Client: The target is a bacterial glutaredoxin: MSTQTPEITIYSTAVCPYCVAAKNFLKSKGRTWNEVRIDLDPAEREKMMALTRRTSVPQIFVGEVHVGGYDDMMALHRAGKLEPLFAGQGA

My starting nanobody is: QVQLQESGGGLVQAGGSLRLSCAASGSISSDDAMGWYRQAPGKQREFVAISRDEKTYSAGSVKGRFTISRDNAKNTVYLQMNSLEPEDTAVYYCNVFEDHRFYWGQGTQVTVSA

The predicted pose of the binder on its target:
Amino acid sequence: MSTQTPEITIYSTAVCPYCVAAKNFLKSKGRTWNEVRIDLDPAEREKMMALTRRTSVPQIFVGEVHVGGYDDMMALHRAGKLEPLFAGQGA
Amino acid sequence: QVQLQESGGGLVQAGGSLRLSCAASGSISSDDAMGWYRQAPGKQREFVAISRDEKTYSAGSVKGRFTISRDNAKNTVYLQMNSLEPEDTAVYYCNVFEDHRFYWGQGTQVTVSA
Repeated sequence: MSTQTPEITIYSTAVCPYCVAAKNFLKSKGRTWNEVRIDLDPAEREKMMALTRRTSVPQIFVGEVHVGGYDDMMALHRAGKLEPLFAGQGA
Repeated sequence: QVQLQESGGGLVQAGGSLRLSCAASGSISSDDAMGWYRQAPGKQREFVAISRDEKTYSAGSVKGRFTISRDNAKNTVYLQMNSLEPEDTAVYYCNVFEDHRFYWGQGTQVTVSA
């Protein structure tokens, strides 16, 4: 089976500057994402908080890996560790 | 690294019960999430239940029928499934969320006949 690029999921809200920043960065890398609006779905907010121990958005998952928020993603990018993750390699 | 082994699946008539078990290798603390997901043929994998920090969370579709429980001393999570319906037919996957990563078992088949 050929390697598929992992799907990206972003937990977000309607008014979220760092969510916009995260999406713009992903778009600049040619990536799309599944968006989960926690302001519209309280059960998804509870799940996000239970999994991440975070109350803030964005929360970014690449495949099976929780990257964290915008600052966490950009830190991986600066360290050269984000590109392997986008390619389906672990962090 | 976490390795997971599910057991307890099988064939059961509607209205029946099954109890799934999943043993995890390695050090799993009570503040790591352990849980269950399921995937029916032709459908996306669906959240069923998770346990973390002595609390539990369940999907609405199974609330009141399925109960997740956990034995931290044995690194084992259980799913008690009661009042089973044909639409509960799926491969059930054990899951751990540890150190920012999901780990999955191989799955155990549950088939509910009418």

How does it sit?

Consultant: Structures and binding outcomes here are all computed, not measured. Numbering runs sequentially along each chain, without an antibody scheme.

The binder's CDR2 meets a target helix, with Ile50 against Leu51 and Tyr57 against Ala50. Binder Asp31 and Asp53 form salt bridges with the target's loop residue Arg53. In CDR3, Phe97 and Phe102 cover target Leu51 and Phe61, while His100 and Phe102 make backbone hydrogen bonds with target His66 and Glu64, respectively.

Client: What about Y57K in CDR2, with F97L and H100I in CDR3?

Consultant: Predicted affinity is lower. The old residues touched target Ala50, Leu51, Phe61 and His66, but the variant cannot be placed reliably, so no single mutation can be blamed.

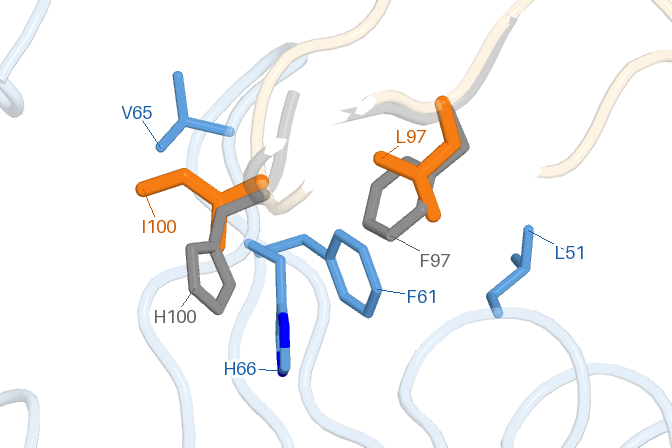
F97L and H100I near target Leu51, Phe61, Val65 and His66, with the variant overlaid on the earlier pose (old side chains gray, new orange, target blue). Dashes in these pictures mark polar contacts in a single prediction; only those that persist from model to model count as bonds in the text.

Client: And H100S with F102Q?

Consultant: That pair is expected to hurt, and its pose is uncertain. Polar glutamine may be a poor substitute for a ring covering target Leu51 and Phe61, though Ser100 could also contribute.

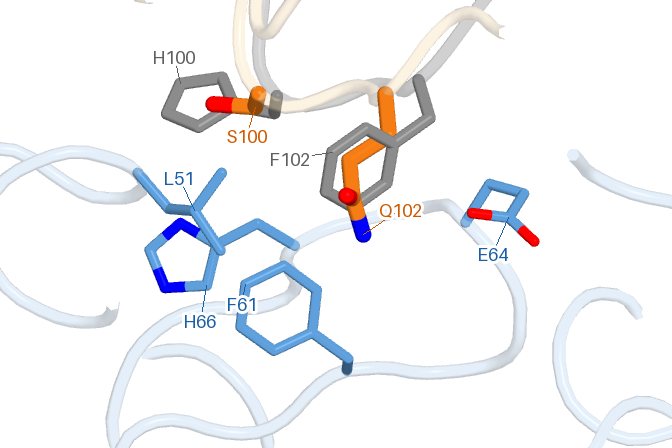
F102Q and H100S with target Leu51, Phe61, Glu64 and His66.

Client: How does Y57T fare alone?

Consultant: Predicted affinity is much higher, and this becomes the template. Where tyrosine rested on target Ala50, threonine packs against Ala43 and Glu46, and the binder's Ile50 now reaches Ala50. The smaller side chain probably lets CDR2 settle against the helix.

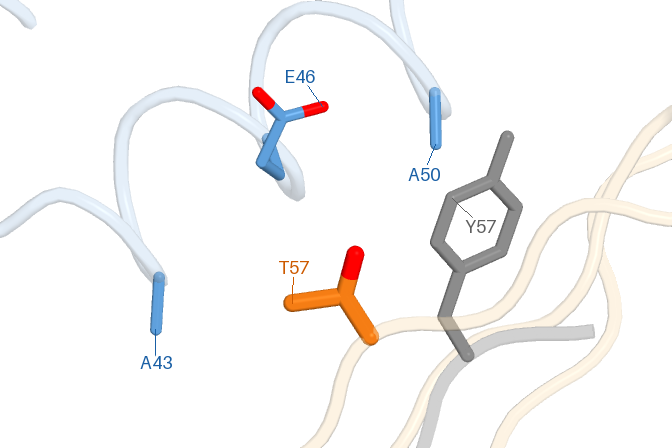
Y57T with target Ala43, Glu46 and Ala50.

Client: What of D32E in CDR1, plus H100N?

Consultant: They are predicted to be helpful, and both join the template. Neither residue at 32 holds a steady contact, Asn100 keeps the backbone bond to target His66, and binder Asp31 loses its salt bridge. The contacts do not explain the gain.

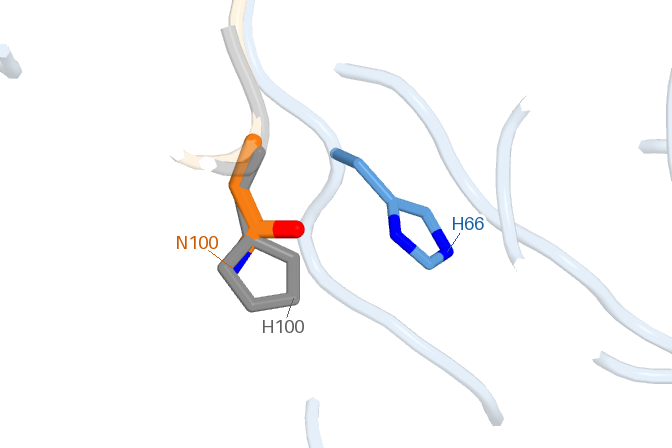
H100N with target His66.

Client: Suppose I make D31G and R101G?

Consultant: The pair is predicted to be harmless, with no real gain, so the template stays. Gly31 keeps the backbone bond to target Arg53, while Gly101 gives up most of arginine's packing on Glu64 and Val65. Binder Asn100 bonds differently to target His66. Neither removed side chain seems essential here.

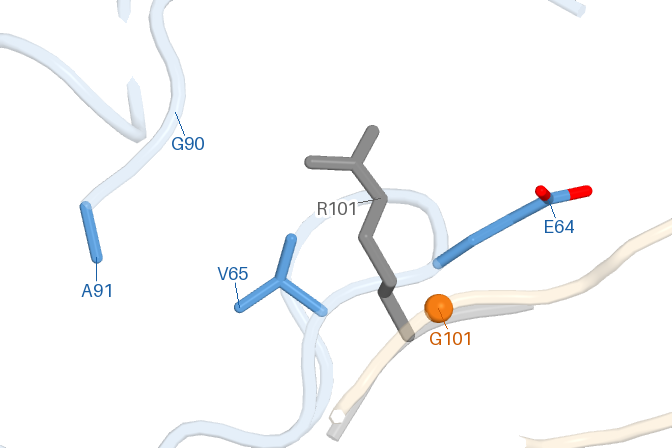
R101G with target Glu64, Val65, Gly90 and Ala91.

Client: And F97M, E98I and D99E in CDR3?

Consultant: Together they are predicted to improve binding, and all are carried forward. Met97 keeps phenylalanine's packing on target Leu51 and Phe61 but not His66. Positions 98 and 99 have no stable contact before or after. Flexible methionine may suit this greasy patch, but its share cannot be isolated.

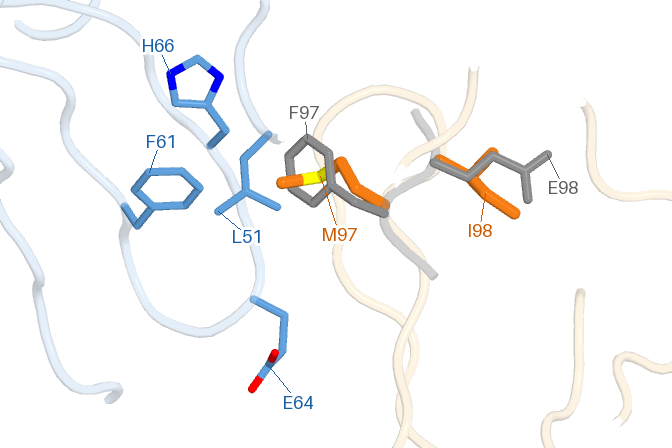
F97M and E98I with target Leu51, Phe61, Glu64 and His66.

Client: What does S58A do in CDR2?

Consultant: Predicted affinity is about the same, and the template keeps serine. Both residues only graze target Ala43, so the hydroxyl probably matters little.

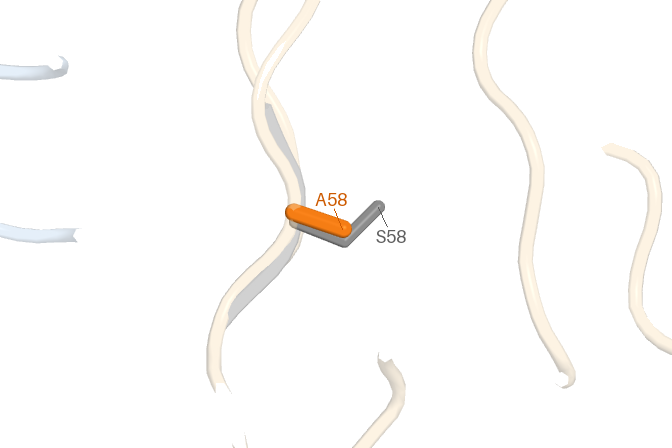
S58A, with no target residue close enough to draw.

Client: What about D53E with F102L?

Consultant: This variant is expected to help and becomes the template. Binder Glu53 loses aspartate's salt bridge to target Arg53. Leu102 releases target Leu51 but retains Phe61 and the backbone bond to Glu64, while binder Met97 gains His66. Better CDR3 packing may outweigh the lost bridge, though neither mutation is seen alone.

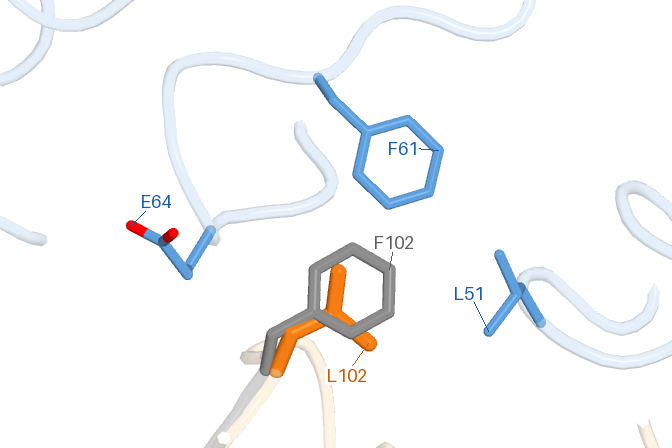
F102L with target Leu51, Phe61 and Glu64.

Client: And E32Q with R52P in CDR2?

Consultant: Predicted affinity is far lower. Position 32 just brushes target Arg53 either way. Binder Arg52 lay against Ala50 and Arg53, despite the like charge, whereas proline keeps only Ala50. Met97 also leaves target His66. Lost packing or a constrained loop could be responsible.

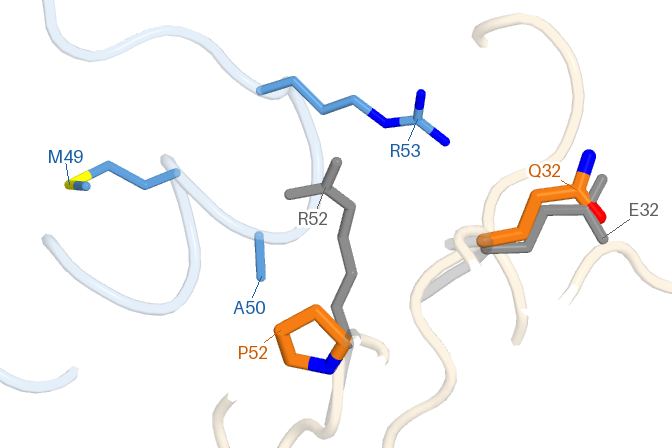
R52P and E32Q with target Met49, Ala50 and Arg53.

Client: How about I50Y, T57H and M97Y?

Consultant: They are predicted to impair binding severely, and no dependable pose emerges. Binder Ile50 and Thr57 fitted against the target helix, and Met97 against Leu51, Phe61 and His66. Bulky rings may overcrowd those places.

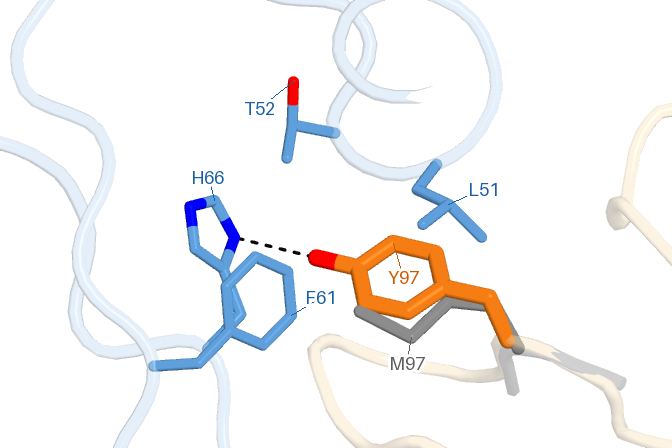
M97Y with target Leu51, Thr52, Phe61 and His66.

Client: What about K55Y in CDR2, with R101K?

Consultant: The combination is predicted to be harmful. Tyr55 loses lysine's salt bridge to target Glu46, and binder Thr57 slips off Ala43. Lys101 packs on target Glu64, which arginine only skimmed. The missing charge pair is a plausible cause.

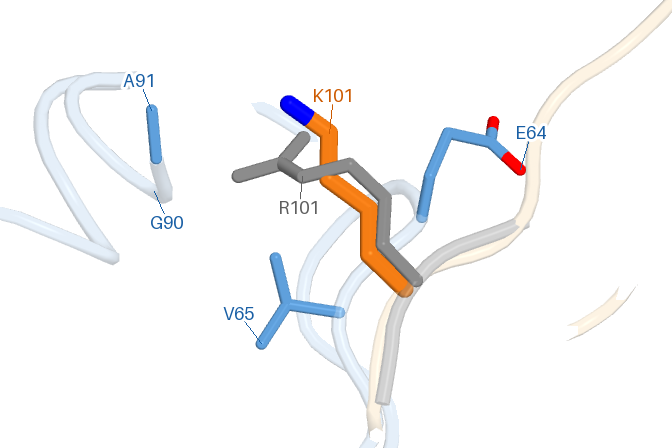
R101K with target Glu64, Val65, Gly90 and Ala91.

Client: And M97Y by itself?

Consultant: It is expected to hurt badly. Tyrosine retains methionine's packing on target Leu51, Phe61 and His66 and adds a hydrogen bond to His66, while CDR2 gains polar contacts. Those contacts do not explain the loss. Phenylalanine was accommodated earlier, so the cost may lie in burying a hydroxyl.

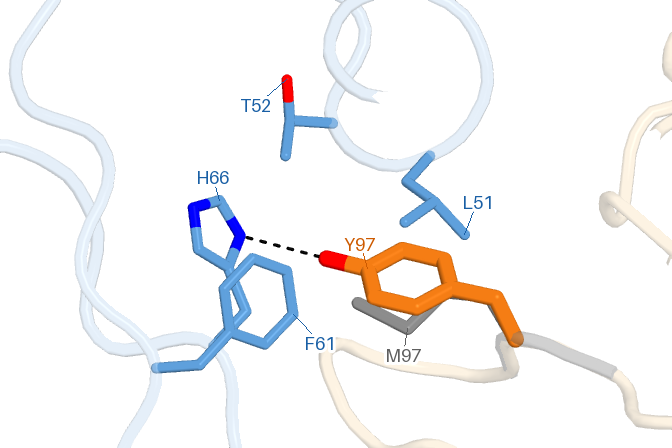
M97Y with target Leu51, Thr52, Phe61 and His66.

Client: What of S30D in CDR1, with T57Y and L102R?

Consultant: Predicted affinity is much lower. Position 30 has no lasting contact either way. Arg102 keeps leucine's contacts and adds a salt bridge to target Glu64 and a bond to Gly63. Tyr57 hydrogen-bonds to target Glu46 but abandons Ala43, and binder Phe47, Ile50 and Lys55 each lose a helix contact. This fits threonine's earlier advantage, although a charge beside target Phe61 may also cost something.

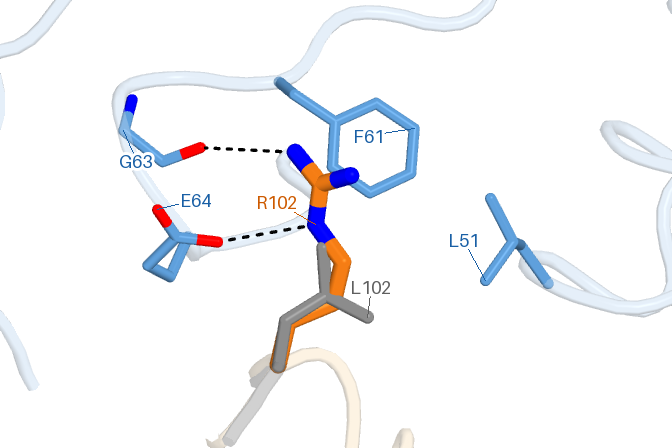
L102R with target Leu51, Phe61, Gly63 and Glu64.

Client: What happens with A33L in CDR1?

Consultant: It is predicted to be very harmful. Alanine touched target Ala50, and leucine reaches Leu51 too, but binder Ile50 loses both and Lys55 loses Glu46. Despite new polar contacts elsewhere, the larger side chain seems to wedge its neighbor off the helix.

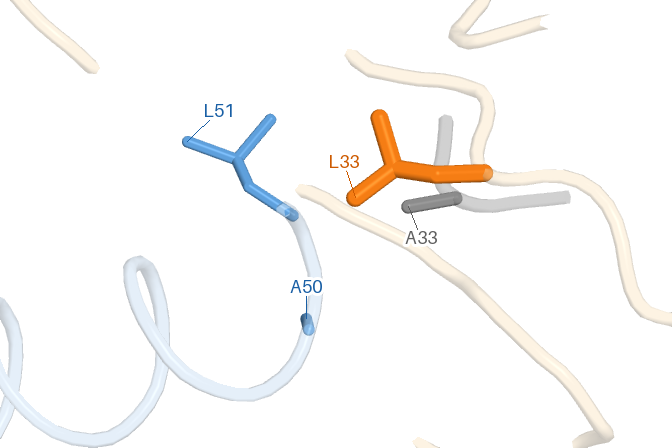
A33L with target Ala50 and Leu51.

Client: And E32P with A59S in CDR2?

Consultant: These are predicted to impair binding. Pro32 loses glutamate's faint touch on target Arg53, and position 59 still grazes Ala43. Such small changes explain little, though proline might distort CDR1.

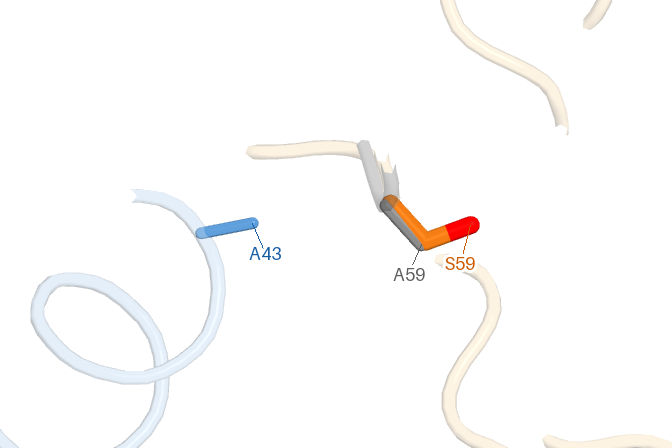
A59S with target Ala43.

Client: How about D31Y and R52Y?

Consultant: Predicted affinity is lower. Tyr31 keeps the backbone bond to target Arg53 but lacks the salt bridge that Asp31 makes in this template. Tyr52 holds target Ala50 and loses Arg53. Since glycine was tolerated at 31, I suspect position 52 or the added bulk.

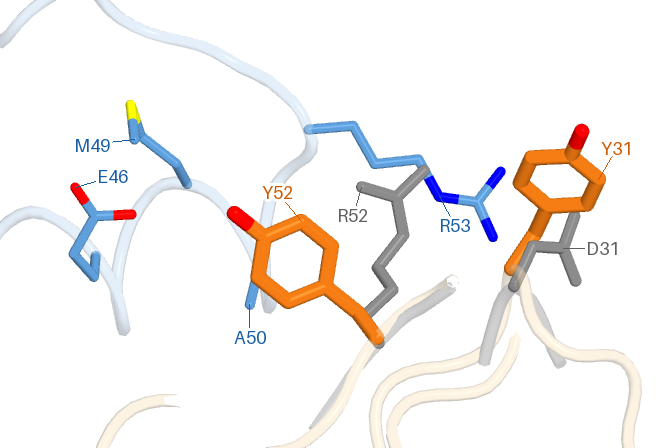
R52Y and D31Y with target Glu46, Met49, Ala50 and Arg53.

Client: Which design comes out best?

Consultant: The template carrying D32E, D53E, Y57T, F97M, E98I, D99E, H100N and F102L. It has a confidently modelled interface and much higher predicted affinity than the start.

Its sequence is: QVQLQESGGGLVQAGGSLRLSCAASGSISSDEAMGWYRQAPGKQREFVAISREEKTTSAGSVKGRFTISRDNAKNTVYLQMNSLEPEDTAVYYCNVMIENRLYWGQGTQVTVSA

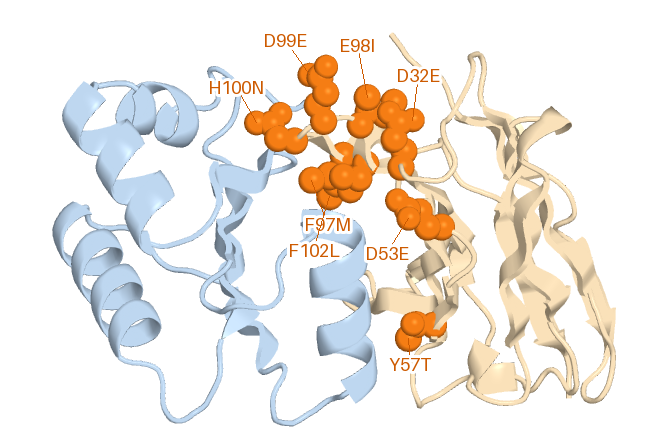
The final complex, with the target pale blue, the binder pale orange and side chains that differ from the start as orange spheres.

Client: So what does this target want from a binder?

Consultant: The predictions favor a close fit against its helix from Ala43 to Leu51. That means a small Ala33, an aliphatic Ile50 and a compact Thr57 on the binder, supported by framework Tyr37 and Phe47. Positive Lys55 pairs with target Glu46, and Arg52's long side chain lies along target Arg53.

At the target's Leu51 and Phe61 patch, they favor nonpolar side chains such as Met97 and Leu102, with backbone bonds from binder positions 100 and 102 to target His66 and Glu64.

They disfavor leucine at 33, tyrosine at 57 or 97 and, less certainly, proline at 32 or 52 and polar residues at 102. Extra hydrogen bonds or salt bridges do not guarantee higher predicted affinity, especially when packing against the helix is lost.